The surface this antibody covers has two parts: a helical stretch bearing glutamates and a tryptophan, and neighboring strands lined with tyrosines and lysines. It belongs to a BRCT domain-containing protein.

The target sequence: MIVGVQGTSSFDDYKVFLRAMGVALSGMPENDEYFYIYSAGPAKVNAMVMEFVNVSEKGMKSRGKKIKMYKVAPSWIAENFSEINYFAFLSKPSESNSKLVSEAQLNNVEVGIFKY

The starting Fv, heavy chain (HC) and light chain (LC): VH: EVQLVQSGAEVKKPGSSVKVSCKASGGTFSRHAISWVRQAPGQGLEWMGGISIYFGRTNYAQKFQGRVTITADESTSTAYMELSSLRSEDTAVYYCARGVGSTIQRLESWGQGTLVTVSS VL: NFMLTQPHSVSESPGKTVTISCTRSSGGDIHPFVYWYQQRPGSAPTTVIYRANKRPSGVPDRFSGSIDSSSNSASLTISGLKTEDEADYYCQSYDLSTNHVVFGGGTKLTVL

Structure prediction before any mutation:
């Protein structure tokens, strides 16, 4: 499973981030061997993804699965939605959605919008 | 079904340039990427570069940087690859390939190939 | 860019299973953006595996793909070999640092 992630610079709620990862994991097929997260930042969101991967790696490995992250530019996400299974966008309630949300929808990619 | 039709075979002299065309039909051209891949006689596939058409972003393999130019014309649904300063080792079949969506890495549909012969 | 190394040739008898390896050189871990192409003589390549282990519609289920992080490699496995599987096979990956496409050197499969 290939997951795209982007947040806003103001997003800082790790509990909401974990809810987004929980939704992404719930969509992972039982026989899929990889849960890879391609994070478009910003730095706080990249740090949340890295922490989640580090904490989850042992449990995933015990189930015969791998979890990893890669840092990517937002433009890479936009160009590669055909290869992405799920896109999570993280923001505060008052903030506008990223252009990546619209691009995901145009490419029929399942989108989670997480505002808290 | 997407079809990619390439321009015909060409014979070129060393030091000249070649421009190969790739016309797409049966789909939305602007929302795709086009990659160019060549294959010398008896050799493997070699990626030259590509263009994400809607985003207007080109990317070239380091080996061809400075010699290759890739463009797209949305009005004619045609991509172009121009290779300059031709050498005998540039003799190859040149393929265009259309990506799935705007990505250059997942090649879904291939043109028939264009033989370019560089004879000294 | 990294390199992808494939065996130059493999051969096996009809009905048997063959595995073609694709090993990424140093400079990063292999990731699931690995694609496999079949090329028959005189023809353009066609996709048999995308995203490491997925089959396009129309590709027989005897074609499968996998990734092994410990050996930094991908594999194409063809079970129940048929004479029509005789072709050249290329792996392809993507360098996230350069946004370049990278092909392996290709493997000639002979079905004896």
């Amino acid at each position: 499973m290939i997951v795209g992630v982007q947040g806003t610079s103001s997003f800082d709620d790790y509990k909401v981030f974990l809810r987004a990862m929980g939704v992404a994991l719930s969509g992972m097929p039982e026989n899929d061997e990889y849960f890879y997260i391609y994070s478009a930042g910003p730095a706080k969101v990249n740090a949340m993804v890295m922490e989640f991967v580090n904490v989850s790696e042992k449990g995933m490995k015990s189930r015969g699965k791998k979890i990893k992250m890669y840092k990517v530019a937002p433009s890479w996400i936009a160009e590669n939605f055909s290869e992405i299974n799920y896109f999570a966008f993280l923001s505060k309630p008052s903030e506008s959605n990223s252009k990546l949300v619209s691009e995901a929808q145009l490419n029929n990619v399942e989108v989670g919008i997480f505002k808290y | 079904e997407v079809q990619l039709v390439q321009s015909g075979a060409e014979v070129k002299k060393p030091g000249s340039s070649v421009k190969v065309s790739c016309k797409a039909s049966g789909g939305t051209f602007s929302r795709h990427a086009i990659s160019w891949v060549r294959q010398a006689p008896g050799q493997g596939l070699e990626w030259m570069g590509g263009i994400s058409i809607y985003f207007g972003r080109t990317n070239y393999a380091q080996k061809f940087q400075g010699r290759v130019t890739i463009t797209a014309d949305e009005s004619t649904s045609t991509a172009y690859m121009e290779l300059s300063s031709l050498r005998s080792e540039d003799t190859a079949v040149y393929y265009c390939a259309r990506g799935v969506g705007s990505t250059i890495q997942r090649l879904e549909s291939w043109g028939q190939g264009t033989l370019v012969t560089v004879s000294s | 860019n990294f390199m992808l190394t494939q065996p130059h040739s493999v051969s096996e008898s009809p009905g048997k299973t063959v595995t073609i390896s694709c090993t990424r050189s140093s400079g990063g871990d292999i990731h699931p953006f690995v694609y496999w192409y079949q090329q028959r003589p005189g023809s353009a390549p066609t996709t048999v595996i995308y995203r490491a282990n997925k089959r396009p519609s129309g590709v027989p289920d005897r074609f499968s793909g996998s990734i092994d992080s410990s050996s930094n490699s991908a594999s194409l496995t063809i079970s129940g070999l048929k004479t029509e599987d005789e072709a050249d096979y290329y792996c392809q990956s993507y360098d996230l640092s350069t946004n370049h496409v990278v092909f392996g050197g290709g493997t000639k499969l002979t079905v004896l």

Binder residues carry HC or LC, unmarked residues are the target's, and numbering runs sequentially along each chain. Every structure and every effect on binding here comes from computational prediction, and none is measured. Each mutant is built on and compared with the incumbent, the best design so far.

HC Thr103Tyr is predicted to be strongly unfavorable for binding. The threonine, in CDR-H3, hydrogen-bonds to Asn80 and pairs its backbone with that of Glu79. With tyrosine, the antibody cannot be placed reliably, which suggests that the ring is too bulky this close to the helix.

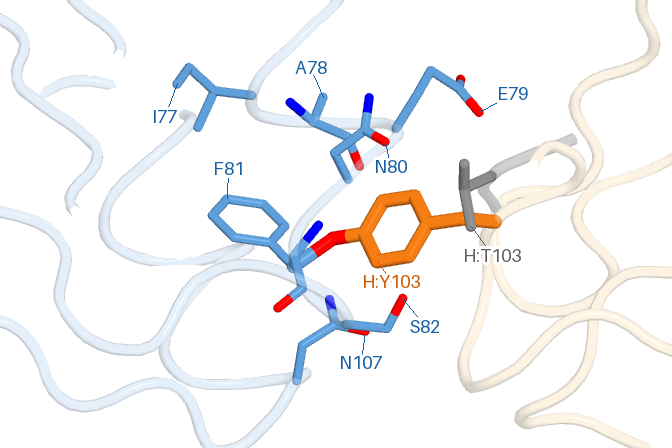
HC Thr103Tyr beside Glu79, Asn80 and Ser82, with the old side chain gray, the new one orange and target residues blue. Only one of the repeated predictions is pictured each time, with dashes for its possible hydrogen bonds; a bond that most other predictions lack is treated as absent in the text.

Given HC Arg31Lys/HC Arg57Tyr/LC Asp29Glu/LC Phe33Met, the binder is expected to bind far worse. The original charged residues form salt bridges to Glu103, Glu79 and Lys68 respectively, while the phenylalanine rests against Tyr38, Trp76 and Glu83. Tyrosine cannot supply arginine's charge, but without a trustworthy structure we cannot assign blame.

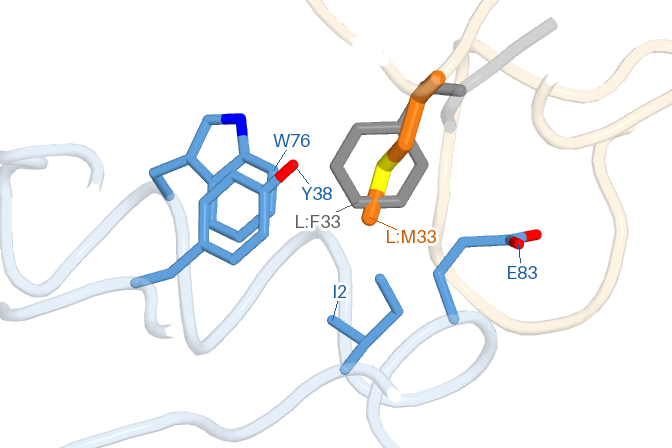
LC Phe33Met among Ile2, Tyr38, Trp76 and Glu83.

LC Tyr35Trp is predicted to be a major setback. This CDR-L1 tyrosine hydrogen-bonds to Glu83, whereas tryptophan only grazes it, and HC Arg106 stops packing there too. The carboxylate seems to need a well-placed hydroxyl, which the larger ring lacks.

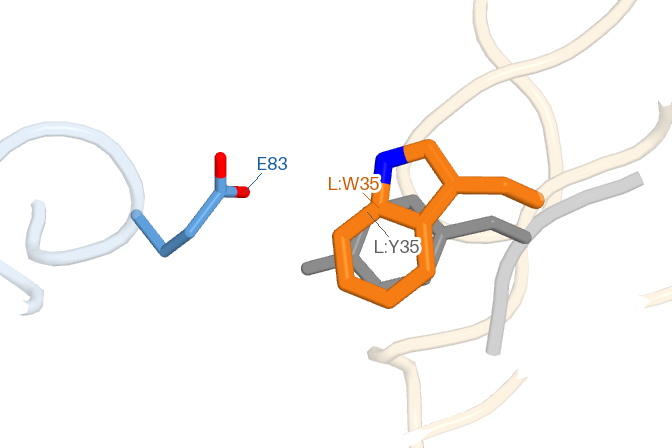
LC Tyr35Trp next to Glu83.

Between HC Phe55His/HC Arg57Lys/LC Leu96Lys and the incumbent, the predicted advantage lies heavily with the incumbent. Both new CDR-H2 residues keep their hold on Glu79. In CDR-L3, however, lysine gives up leucine's packing on Tyr38 and Trp76, lying against Tyr70 and Val72. A charge may suit this aromatic patch poorly, though it is not tested alone.

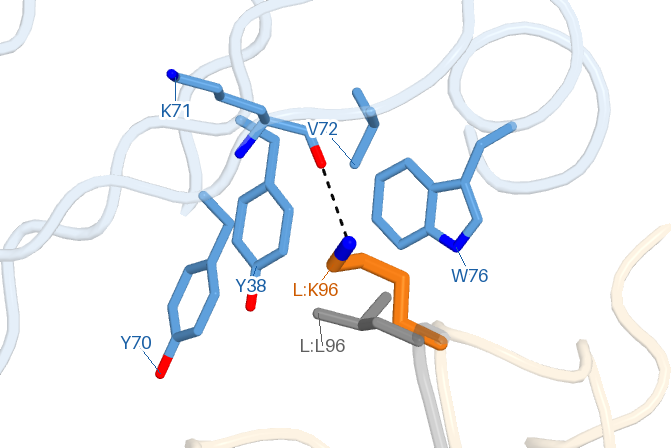
LC Leu96Lys with Tyr38, Tyr70, Val72 and Trp76.

HC Thr103Tyr/HC Arg106Asn/LC Tyr94Ile sharply weakens predicted binding. It removes an arginine paired with Glu83 and a ring resting on Trp76, and no dependable complex emerges. HC Thr103Tyr unsettles the complex on its own, so we learn little about its companions.

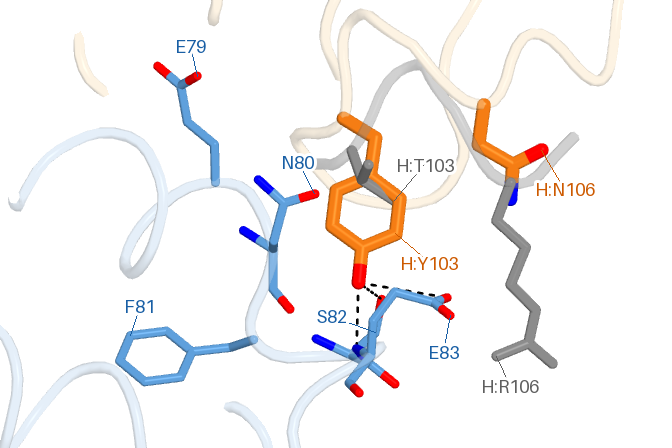
HC Thr103Tyr/HC Arg106Asn near Glu79, Asn80 and Glu83.

If HC Tyr54Lys/HC Gln105Thr/LC Lys54Asn/LC Asn99Tyr is made, binding is expected to be worse. The new tyrosine in CDR-L3 packs against Trp76 and bonds to its backbone. But the shorter threonine loses glutamine's hydrogen bond to Asn80, HC Thr103 loses its backbone bond to Glu79, and HC Arg31 its bridge to Glu103. The losses apparently outweigh the gains.

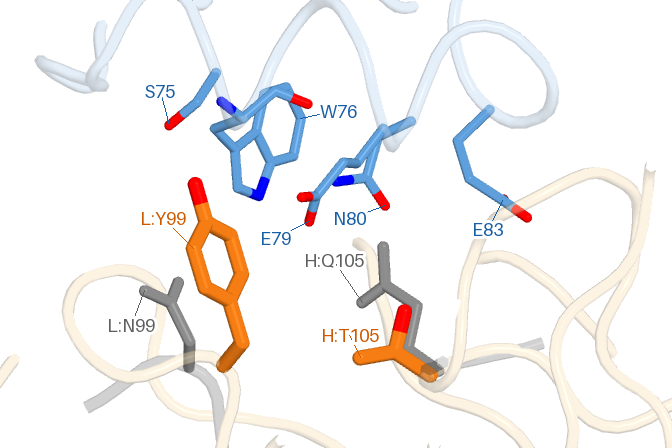
LC Asn99Tyr/HC Gln105Thr near Trp76, Glu79 and Asn80.

HC Ser102Asn/LC Pro32Phe/LC Arg51Leu is computed to be highly unfavorable. In the incumbent, the serine touches Glu79, the proline fits against Ile2 and Tyr36, and the arginine engages Glu83 and the Ser82 backbone. The mutant's placement is uncertain, but leaving Glu83 a greasy neighbor in place of a polar partner is a plausible cost.

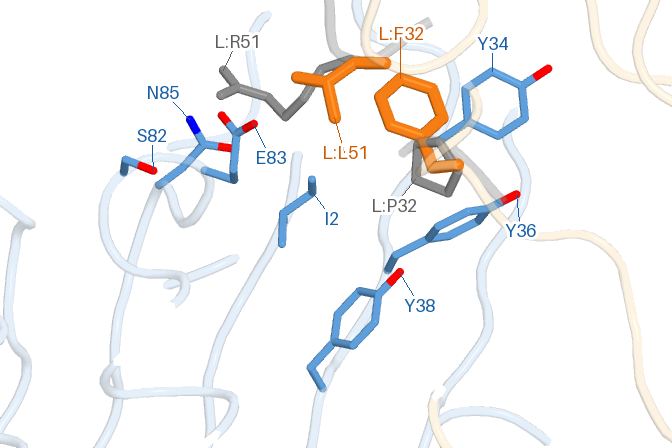
LC Pro32Phe/LC Arg51Leu with Ile2, Tyr36, Ser82 and Glu83.

With HC Arg106Tyr/LC Tyr94Val/LC Leu96Tyr/LC Asn99Ala, the antibody is predicted to bind much worse. The substitutions remove a charge facing Glu83 and reshape CDR-L3 around Trp76. No reliable arrangement is found, so contacts cannot tell us which matters more.

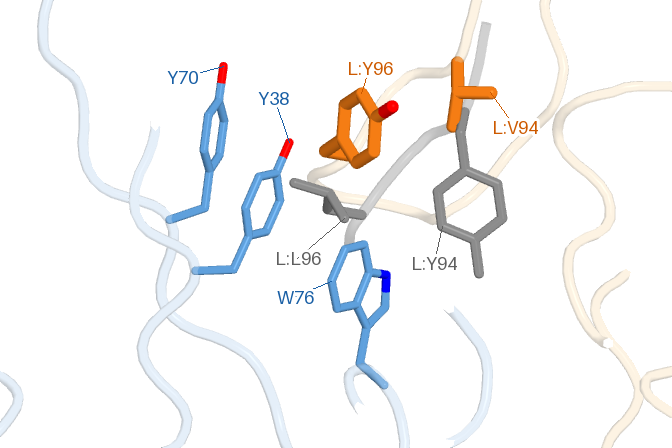
LC Leu96Tyr/LC Tyr94Val against Tyr38, Tyr70 and Trp76.

LC Phe33Leu is expected to be an improvement. Leucine keeps the packing on Trp76 and Glu83 and lets go of Tyr38. A smaller, branched hydrophobe may fit more comfortably, although the contacts alone do not explain the gain. This mutant becomes the incumbent.

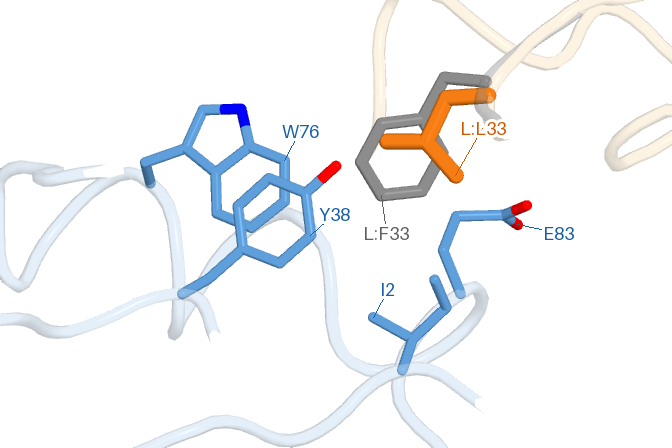
LC Phe33Leu among Ile2, Tyr38, Trp76 and Glu83.

Set HC Thr28Ile/LC Leu33Phe/LC Lys54Gln/LC Tyr94Val against the incumbent, and the prediction greatly favors the incumbent. Phenylalanine regains Tyr38 but undoes the previous improvement, and valine fails to reach Trp76 as tyrosine does. The other two positions make no lasting contact before or after.

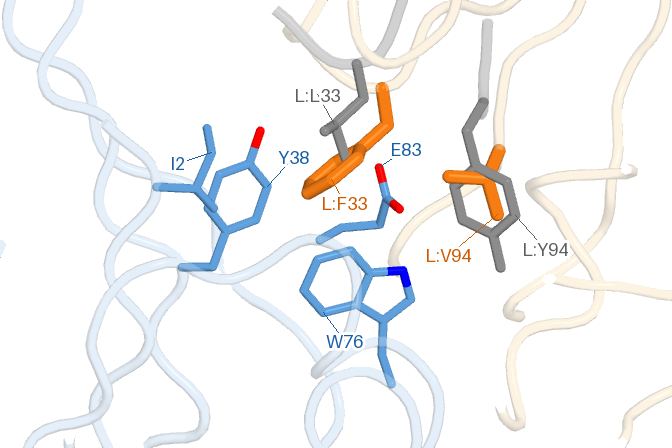
LC Leu33Phe/LC Tyr94Val with Tyr38, Trp76 and Glu83.

HC Tyr54Arg/HC Thr103Asn/LC Arg51His strengthens modelled binding. Arginine forms a salt bridge with Glu103, which tyrosine only brushes. Asparagine keeps the backbone bond to Glu79 and now hydrogen-bonds to Ser82 and Glu83, as befits an amide that both donates and accepts. Histidine holds Glu83 through a hydrogen bond in place of a salt bridge. We cannot divide the credit, and all three go forward.

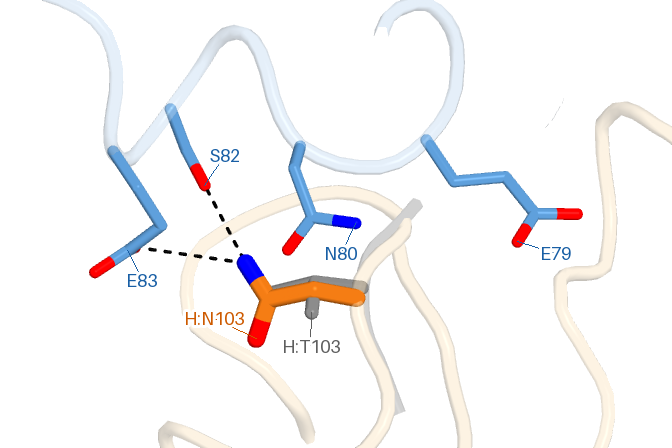
HC Thr103Asn beside Glu79, Asn80, Ser82 and Glu83.

If we make HC Ser52Thr/HC Val100Ile/HC Gly101Asn/LC Tyr94Asp, expected binding is far worse. Aspartate trades tyrosine's packing on Trp76 for a hydrogen bond, and brings negative charge toward an acidic helix. The new HC residues stay near Glu79 and Ser82, but HC Phe55 loses its packing and HC Arg54 its salt bridge, so the damage may be distributed.

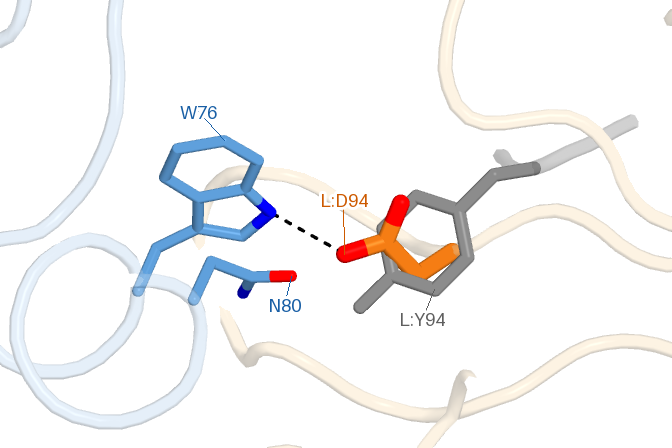
LC Tyr94Asp near Trp76 and Asn80.

HC Arg31Lys/HC Arg54Lys/HC Arg57Lys/LC His51Arg is predicted to be very unfavorable. The bridges to Glu103 and Glu79 survive, but the hydrogen bonds from HC Arg31 to the Leu106 backbone, HC Arg57 to Ser75 and HC Asn103 to Glu83 disappear. The restored LC arginine bonds to the backbone of Ser82 and Glu83. Keeping positive charge is apparently not enough.

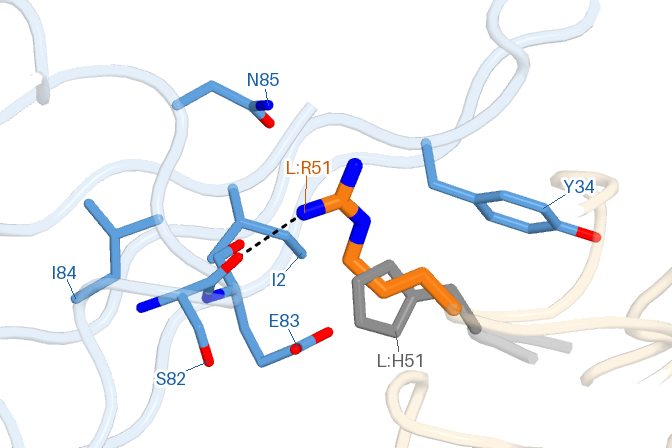
LC His51Arg with Ile2, Tyr34, Ser82 and Glu83.

Given HC Arg54Lys/HC Gln105Ile/LC His31Gly/LC Ala52Gly, the binder is predicted to bind better. Lysine preserves the Glu103 bridge. Isoleucine gives up a hydrogen bond to Asn80, while HC Asn103 gains one. LC Gly31 sheds histidine's contacts with Tyr38 and Tyr70, and LC position 52 has no steady contact either way. Perhaps the glycines let the loops settle, but the contacts offer no clear explanation. All four join the incumbent.

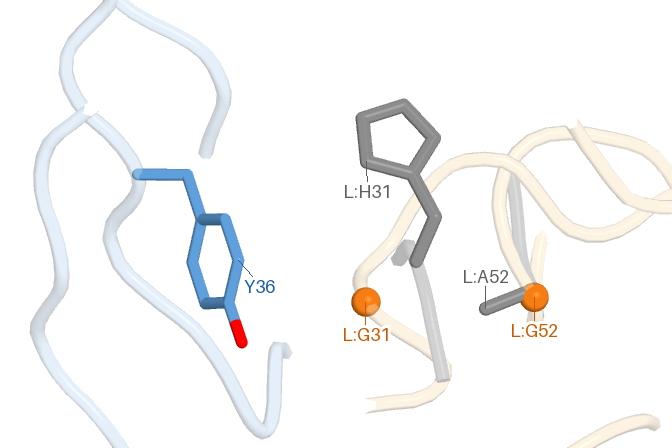
LC His31Gly/LC Ala52Gly near Tyr36, with the old binder laid onto the new pose.

HC Asn103Thr/LC Asp29Glu/LC Gly31Trp is computed to be a large setback. Threonine lacks asparagine's contacts with Ser82 and Glu83. Glutamate bridges to Lys66 as well as Lys68, but forfeits aspartate's hydrogen bonds to Tyr36 and Tyr70. Tryptophan lies against Tyr38, Tyr70 and Trp76, yet hydrogen bonds from LC Asn53 to Asp32 and from LC Ile67 to Glu33 vanish, possibly because its bulk shifts the chain.

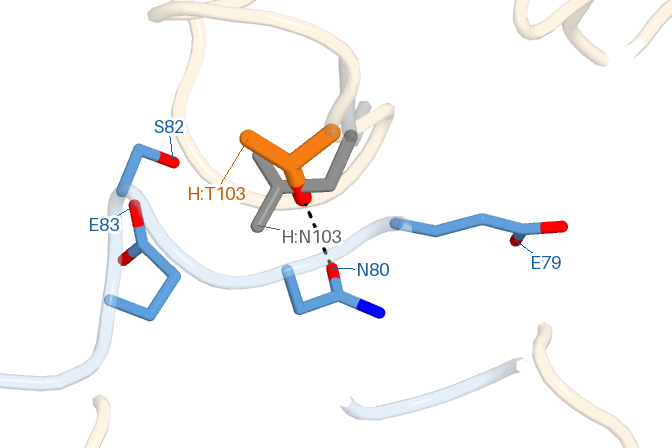
HC Asn103Thr beside Glu79, Asn80, Ser82 and Glu83.

The best design therefore carries HC Tyr54Lys/Thr103Asn/Gln105Ile and LC His31Gly/Phe33Leu/Arg51His/Ala52Gly, and is predicted to bind far better than the start, with a confidently modelled interface.

Its sequence: VH: EVQLVQSGAEVKKPGSSVKVSCKASGGTFSRHAISWVRQAPGQGLEWMGGISIKFGRTNYAQKFQGRVTITADESTSTAYMELSSLRSEDTAVYYCARGVGSNIIRLESWGQGTLVTVSS VL: NFMLTQPHSVSESPGKTVTISCTRSSGGDIGPLVYWYQQRPGSAPTTVIYHGNKRPSGVPDRFSGSIDSSSNSASLTISGLKTEDEADYYCQSYDLSTNHVVFGGGTKLTVL

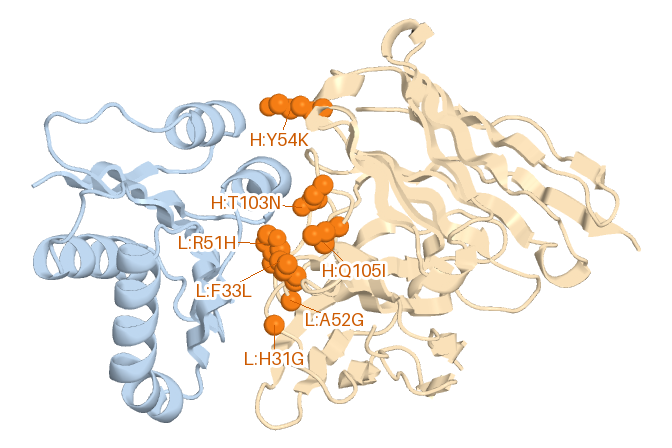
The final complex, target pale blue and binder pale orange, with side chains that differ from the start as orange spheres.

So what does this target want? Along the acidic helices, the predictions favor positive partners, HC Arg57 for Glu79 and lysine or arginine at HC 54 for Glu103, with a compact polar residue at HC 103, best seen with asparagine. Glu83 takes hydrogen bonds from LC Tyr35 and LC His51, and packing from HC Arg106 and LC Leu33, the only substitution whose predicted benefit is isolated.

Across the aromatic surface, the predictions favor LC Tyr94 and LC Leu96 around Trp76, LC Pro32 against Ile2 and Tyr36, and the short acid of LC Asp29 by Lys68. They argue against tyrosine at HC 103 and tryptophan at LC 35. Replacing HC Arg57, HC Arg106, LC Tyr94 or LC Leu96 also looks risky, though that evidence comes only from combined substitutions.